Client: The target is the CHAP domain-containing protein from Staphylococcus epidermidis.

Target sequence: GVSLSNARSASGNLYTSGQCTYYVFDRVGGTIGSTWGNANNWANAAARSGYTVNNSPAKGAILQTSQGAYGHVAYVEGVNSNGSIRVSEMNYGHGAGVVTSRTISASQAASYNYIH

Starting minibinder: SKAHREAEEAVKAVAKAEGDEKEYARLFNGALNGLPGYDERLLRKLAKAKDKRLRKRALRAIKRLYKANKAKDAKEISRMVDKLLQ

Predicted complex (target, then binder):
């Protein structure tokens, strides 16, 4: 199957600059579809493209939620021993183009989709 | 999109009338991007706005935006908007 580690890298980033999708596409090295649309569509688009999508976080996976009008995506930087996760993301309450990090509790992390 | 423009314009109109443009913009951005609790905070703040016509327009536009984008929480947002419009 297709994964973030074995997919071909695209030559450019067609997502809108400053948005979470742009950041994650760049952070994974362009190893996802260039036309998956808004973040709320990414889990479905990834599944249709053969990626594994589940509720289990892993370092290097894409966190995806369809909460909010457009949804959101972030990059999983690490998984702590207590099950909480550290993510990096763009435009998450701090403005377009602003990259921030946060820790998400284990219980909340289980509520998101992860694209591997 | 038309739904996004309508929601943005409606929220800005309330924000201008209330003199609180920065906070409304912060809440709107957070709600759109799925920050926990920002959608509820935005809707409750809109419902307290003095101008009835402007707040109803904004609440309905947000309901339409979430529905148009098939947001996971669109049903919850609709229920909250409907209650606040009573």
């Amino acid at each position: 199957g297709v994964s973030l580690s074995n997919a071909r890298s695209a030559s450019g980033n067609l997502y809108t600059s400053g948005q979470c999708t742009y950041y994650v596409f760049d952070r994974v090295g362009g190893t996802i579809g260039s036309t998956w649309g808004n973040a709320n569509n990414w889990a479905n688009a990834a599944a249709r493209s053969g990626y594994t999508v589940n509720n289990s976080p892993a370092k290097g996976a894409i966190l995806q939620t369809s909460q909010g009008a457009y949804g959101h995506v972030a990059y999983v930087e690490g998984v702590n021993s207590n099950g909480s996760i550290r993510v990096s993301e763009m435009n998450y309450g701090h403005g377009a183009g602003v990259v921030t990090s946060r820790t998400i509790s284990a219980s909340q992390a289980a509520s998101y989709n992860y694209i591997h | 999109s038309k739904a996004h423009r309508e929601a943005e314009e409606a929220v800005k109109a309330v924000a201008k009338a209330e003199g609180d443009e920065k906070e409304y913009a912060r809440l709107f951005n957070g709600a759109l991007n799925g920050l926990p609790g920002y959608d509820e905070r935005l809707l409750r703040k809109l419902a307290k706005a003095k101008d009835k016509r402007l707040r109803k327009r904004a609440l309905r536009a947000i309901k339409r935006l979430y529905k148009a984008n098939k947001a996971k929480d669109a049903k919850e947002i609709s229920r909250m908007v409907d209650k606040l419009l009573q």

Consultant: Every structure and outcome here is a computed prediction, with no experiment to confirm it.

Client: Do lysine in place of the binder's Leu35, tyrosine in place of Leu65 and glycine in place of Ala71 do anything to binding?

Consultant: Yes, they weaken predicted binding. Leu35 rests against target Tyr92 and Gly93, Leu65 meets target Ala69, and Ala71 only grazes the surface. The variant cannot be placed reliably, and no single swap can be blamed.

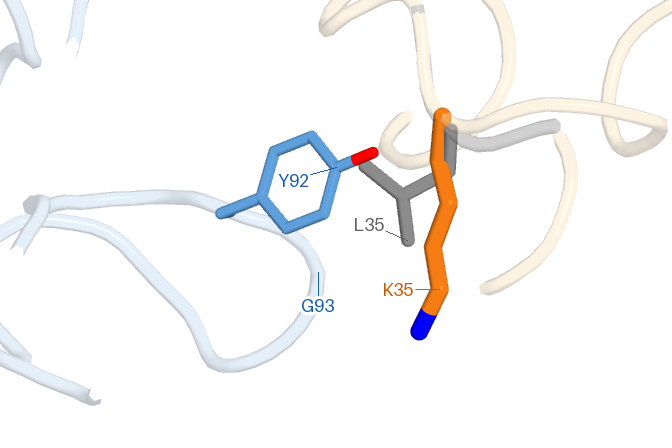
Lysine in place of Leu35, overlaid on the earlier pose, with the old side chain gray, the new one orange, and target Tyr92 and Gly93 blue. Dashes in these pictures mark polar contacts in a single prediction; only those that persist from model to model count as bonds in the text.

Client: Is it true that asparagine in place of Lys70 would leave binding unaffected?

Consultant: No, predicted binding drops. This loop lysine has no lasting target contact and the variant's placement is uncertain, so the contacts offer no explanation.

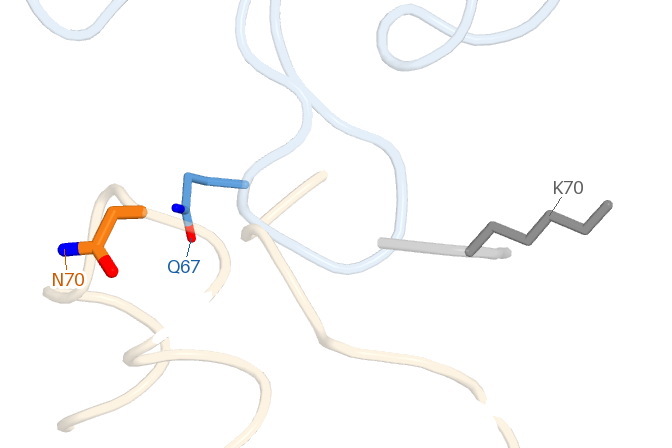
Asparagine in place of Lys70, overlaid on the earlier pose near target Gln67.

Client: Would you expect threonine in place of Asn29, valine in place of Asn33 and methionine in place of Asp73 to loosen the hold?

Consultant: No, the modelled hold tightens, making this the template, the best design so far and the base for further swaps. In helix 2, Val33 packs against target Tyr92, which asparagine only brushed. Thr29 and Met73 make no stable contact, although Asp73 engaged target Gln67 and Gly68. Binder Ala31 gains a backbone hydrogen bond to target Ala69. Nonpolar valine plausibly suits the aromatic ring, but the three swaps share the credit.

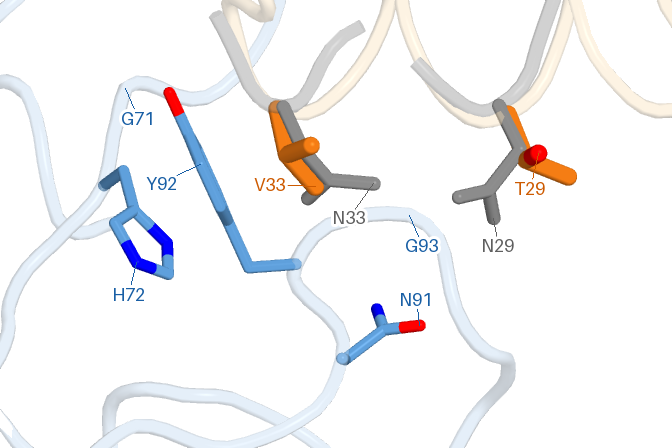
Valine in place of Asn33 and threonine in place of Asn29, near target Asn91, Tyr92 and Gly93.

Client: Does glutamate in place of Leu35 affect binding at all?

Consultant: Yes, it greatly weakens predicted binding. The loop leucine lies against target Tyr92, while the variant finds no dependable position. A charged group is probably a poor partner for that ring.

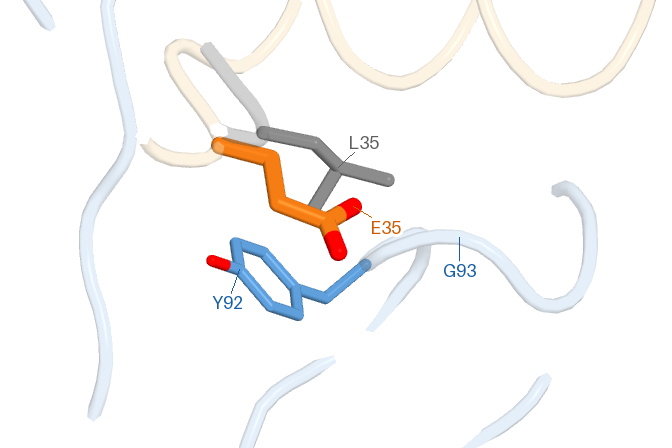
Glutamate in place of Leu35, beside target Tyr92 and Gly93.

Client: Would binding be unaffected by leucine in place of His4, methionine in place of Ala31 and asparagine in place of Val33?

Consultant: No, computed binding falls sharply. His4 hydrogen-bonds to target Tyr70, Ala31 bonds to target Ala69, and Val33 meets target Tyr92. This step alters all three and leaves no trustworthy structure to separate their effects.

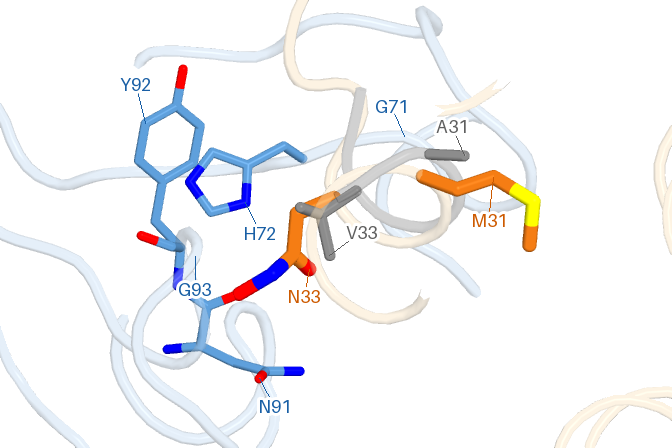
Asparagine in place of Val33 and methionine in place of Ala31, near target His72, Asn91 and Tyr92.

Client: Would leucine in place of His4 alone loosen the hold?

Consultant: Yes, the predicted hold loosens greatly. In helix 1, His4 both packs against target Tyr70 and hydrogen-bonds to it. Leucine's side chain cannot make that bond, which may be why the variant has no clear placement.

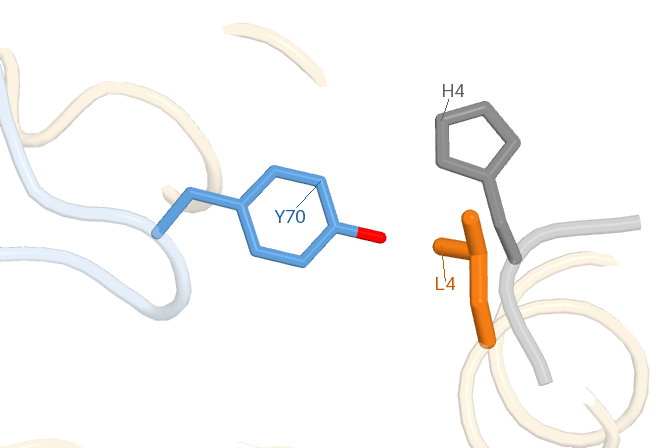
Leucine in place of His4, beside target Tyr70.

Client: On this template, does asparagine in place of Lys70 do anything?

Consultant: Yes, it greatly strengthens predicted binding and joins the template. Lysine only skimmed target Asn40. Asn70 hydrogen-bonds to the backbone of target Ser66 and Gly68 and packs against Ala69 in the same loop. A short amide suits exposed backbone, but this swap hurt the starting design, so its benefit apparently depends on the swaps kept since.

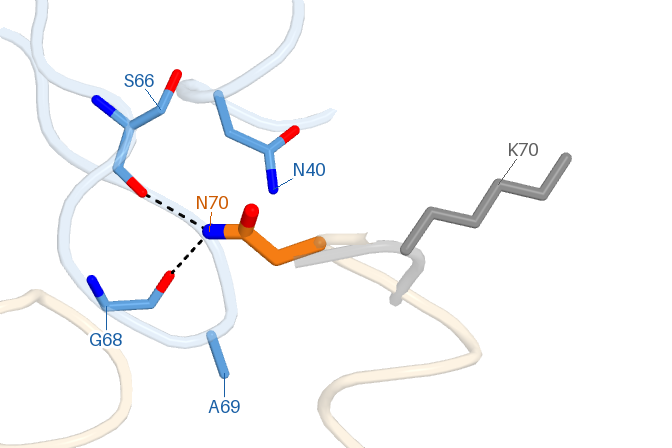
Asparagine in place of Lys70, with target Asn40, Ser66, Gly68 and Ala69.

Client: Is binding unaffected by asparagine in place of Ser1, valine in place of Leu32 and tyrosine in place of Asn69?

Consultant: No, predicted binding drops steeply. Asn1 gains a hydrogen bond to target Tyr70, and Tyr69 keeps its predecessor's contacts. However, two backbone bonds disappear, from binder position 32 to target Tyr70 and from binder Ala31 to target Ala69. Those losses may outweigh the gain.

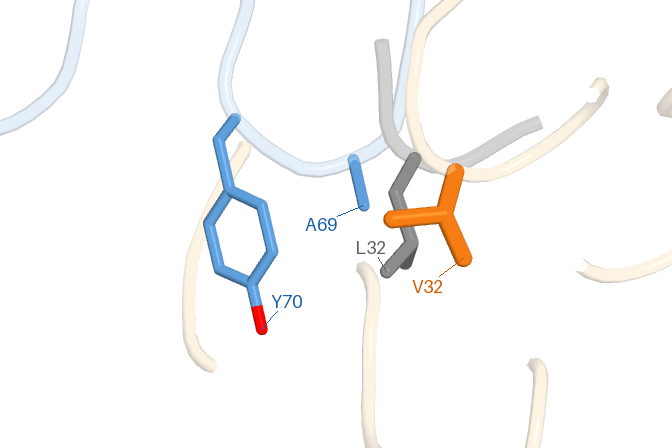
Valine in place of Leu32, beside target Ala69 and Tyr70.

Client: Would you expect phenylalanine in place of Leu32, glutamine in place of Leu35 and glutamine in place of Met73 to loosen the hold?

Consultant: Yes, the modelled hold is far looser. Leu32 engages target Ala69 and Tyr70, Leu35 covers target Tyr92, and Met73 now meets target Gln67 and Gly68. Added bulk or polarity could disturb these contacts, but the new arrangement is too uncertain to tell.

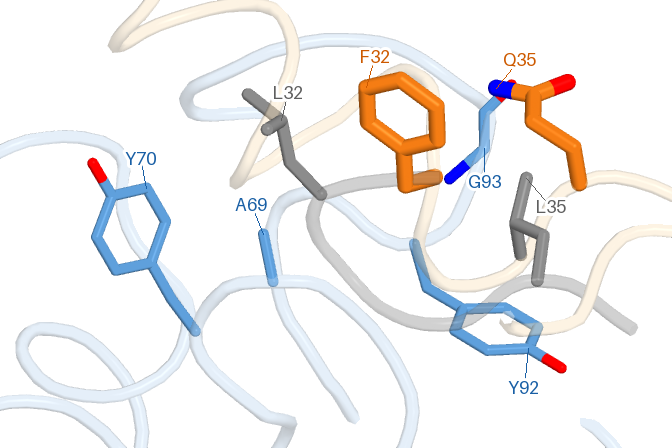
Phenylalanine in place of Leu32 and glutamine in place of Leu35, with target Ala69, Tyr70, Tyr92 and Gly93.

Client: With Asn70 present, does glutamate in place of Leu35 change binding?

Consultant: Yes, it weakens predicted binding. Glutamate still reaches target Tyr92 but loses the neighboring Gly93, and binder Ala31 and Leu32 each lose a backbone bond. Leucine seems to help seat that whole stretch.

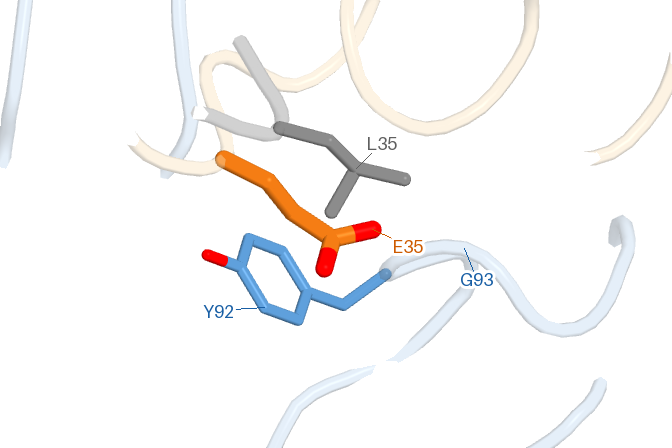
Glutamate in place of Leu35, near target Tyr92 and Gly93.

Client: Is it true that leucine in place of His4 would now leave binding unaffected?

Consultant: No, expected binding falls a long way. Leucine keeps the packing against target Tyr70 but loses the hydrogen bond, suggesting that nonpolar contact alone is insufficient here.

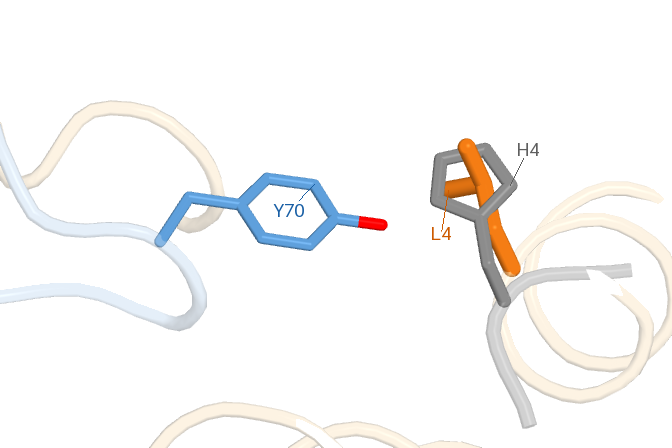
Leucine in place of His4, next to target Tyr70.

Client: Would aspartate in place of Pro36 loosen the hold?

Consultant: Yes, the predicted hold loosens. Proline just grazes target Tyr92 and aspartate makes no lasting contact, so the contacts explain little. Proline's rigidity may steady the loop carrying Leu35.

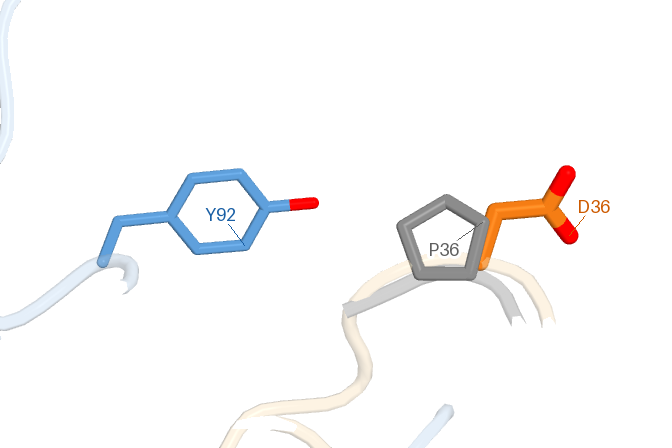
Aspartate in place of Pro36, near target Tyr92.

Client: Does asparagine in place of Val33 do anything by itself?

Consultant: Yes, it greatly weakens computed binding. Asparagine trades packing against target Tyr92 for a hydrogen bond to the backbone of target Asn91. This step isolates valine's contribution and suggests that covering the ring is worth more than that bond.

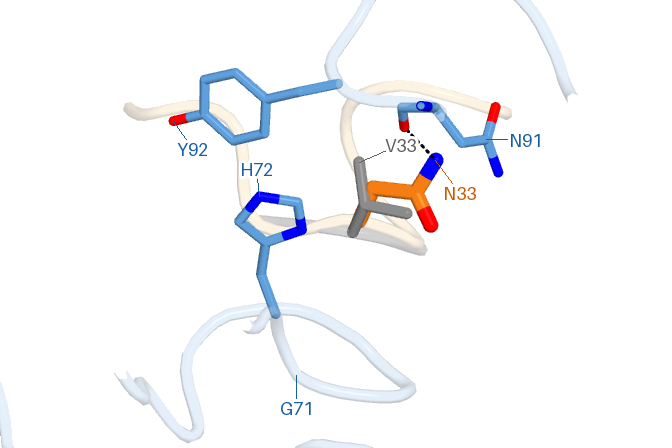
Asparagine in place of Val33, with target Gly71, His72, Asn91 and Tyr92.

Client: Would binding stay the same with glutamate in place of Leu35, aspartate in place of Pro36 and glutamate in place of Ala74?

Consultant: No, predicted binding drops heavily. Glu35 keeps contact with target Tyr92 and bonds to the backbone of target Gly93, while position 36 stays marginal and position 74 stays unengaged. The first two swaps each hurt alone, and burying acidic groups may cost more than the new bond returns.

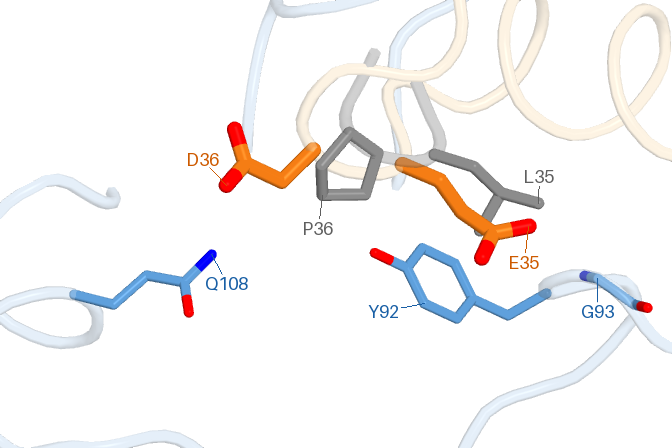
Glutamate in place of Leu35 and aspartate in place of Pro36, with target Tyr92, Gly93 and Gln108.

Client: Would you expect methionine in place of Ala31 to loosen the hold?

Consultant: No, the predicted hold tightens, and this becomes the template. Met31, in helix 2, only brushes target Gly68 and Ala69 and gives up alanine's backbone bond. Binder Leu32 loses target Tyr70, while binder Lys72 and Met73 settle against target Ser66. The binder may sit differently, but these mixed changes do not clearly explain the gain.

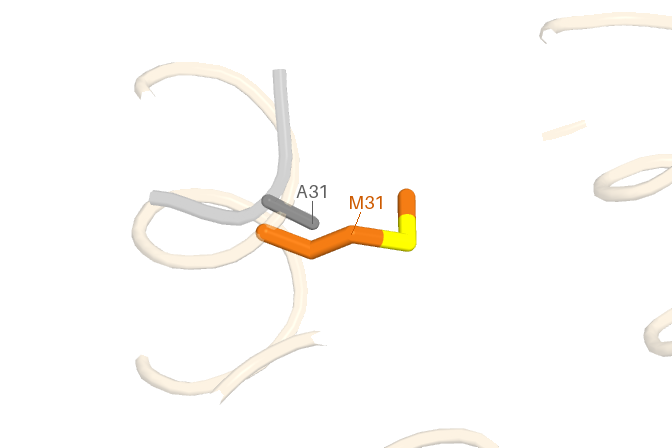
Methionine in place of Ala31, with no target residue close enough to draw.

Client: Do aspartate in place of Ser1, asparagine in place of Val33 and glycine in place of Asn70 affect binding?

Consultant: Yes, predicted binding is much weaker. Ser1 and Val33 touch the target only lightly in this template, whereas Asn70 bonds to its backbone. Glycine removes that side chain, a plausible cause, but the swaps come together and the variant has no reliable placement.

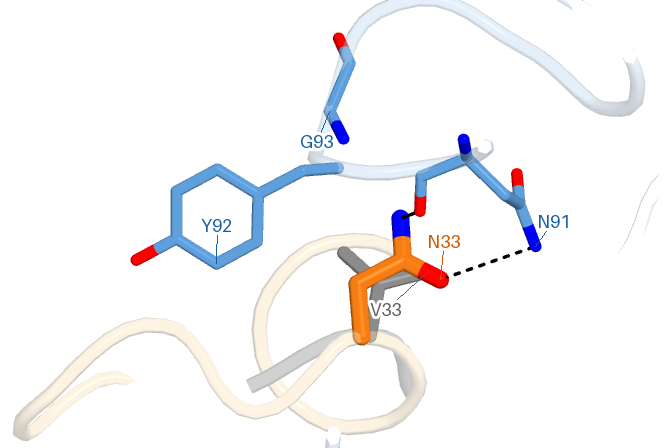
Asparagine in place of Val33, near target Asn91, Tyr92 and Gly93.

Client: Is it true that arginine in place of Asn70 would leave binding unaffected?

Consultant: No, modelled binding drops sharply. Asparagine fits against target Asn40 and Ala69 while bonding to target Ser66 and Gly68. Long, charged arginine probably fits that niche poorly, though no convincing bound structure emerges.

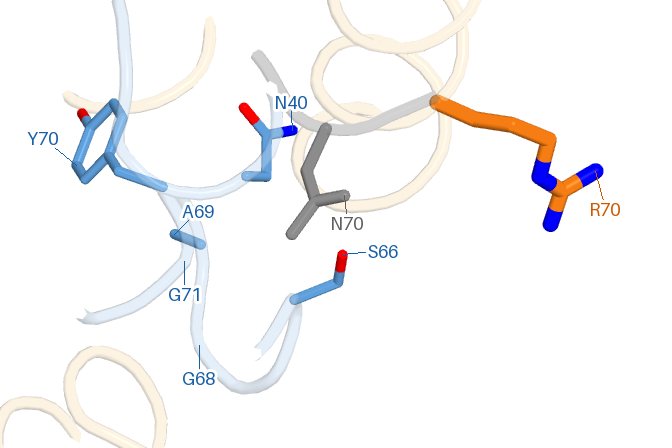
Arginine in place of Asn70, overlaid on the earlier pose near target Asn40, Ser66, Gly68 and Ala69.

Client: Would arginine in place of His4, leucine in place of Val33 and threonine in place of Asn69 loosen the hold?

Consultant: Yes, the predicted hold loosens greatly. Leu33 packs against target Tyr92 and Thr69 adds a bond to the backbone of target Ala69, but Arg4 touches target Tyr70 without histidine's hydrogen bond. That echoes leucine at position 4, though other contacts shift too.

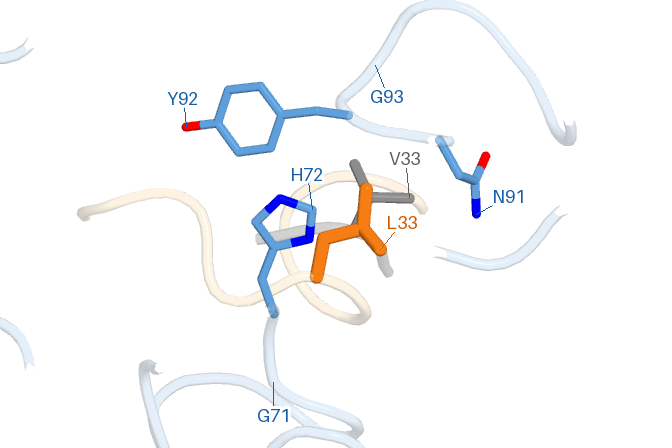
Leucine in place of Val33, with target His72, Asn91, Tyr92 and Gly93.

Client: Which design comes out best?

Consultant: The one carrying Thr29, Met31, Val33, Asn70 and Met73. It is predicted to bind far better than the start, with a confidently modelled interface.

Its sequence: SKAHREAEEAVKAVAKAEGDEKEYARLFTGMLVGLPGYDERLLRKLAKAKDKRLRKRALRAIKRLYKANNAKMAKEISRMVDKLLQ

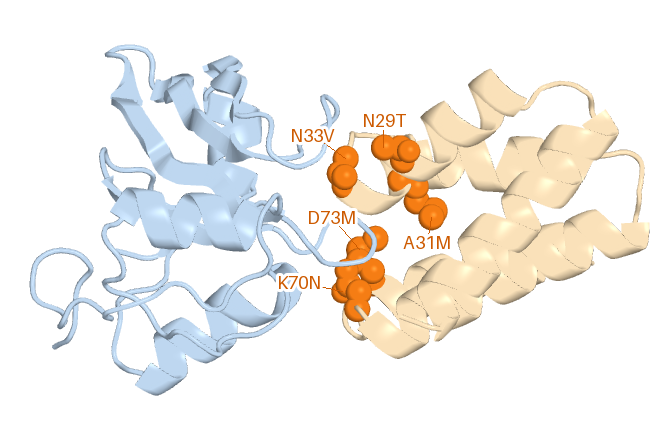
The final complex, with the target pale blue, the binder pale orange and the changed side chains as orange spheres.

Client: What does this target want from a binder?

Consultant: The predictions favor histidine at binder position 4, packing against and hydrogen-bonding to target Tyr70, and nonpolar Val33 and Leu35 near target Tyr92, followed by binder Pro36. Once the swaps at 29, 33 and 73 are present, they favor a short amide at 70 to bond with the backbone of target Ser66 and Gly68. Methionine at 31 helps for less obvious reasons. Binder Leu32, Leu65, Tyr66 and Asn69 also line the target's loop around Ala69, though none is tested alone.

The predictions disfavor acidic residues at 35 and 36, leucine at 4, asparagine at 33 and arginine at 70. They also warn against giving up nonpolar packing on the target's Tyr92 loop just to gain a hydrogen bond.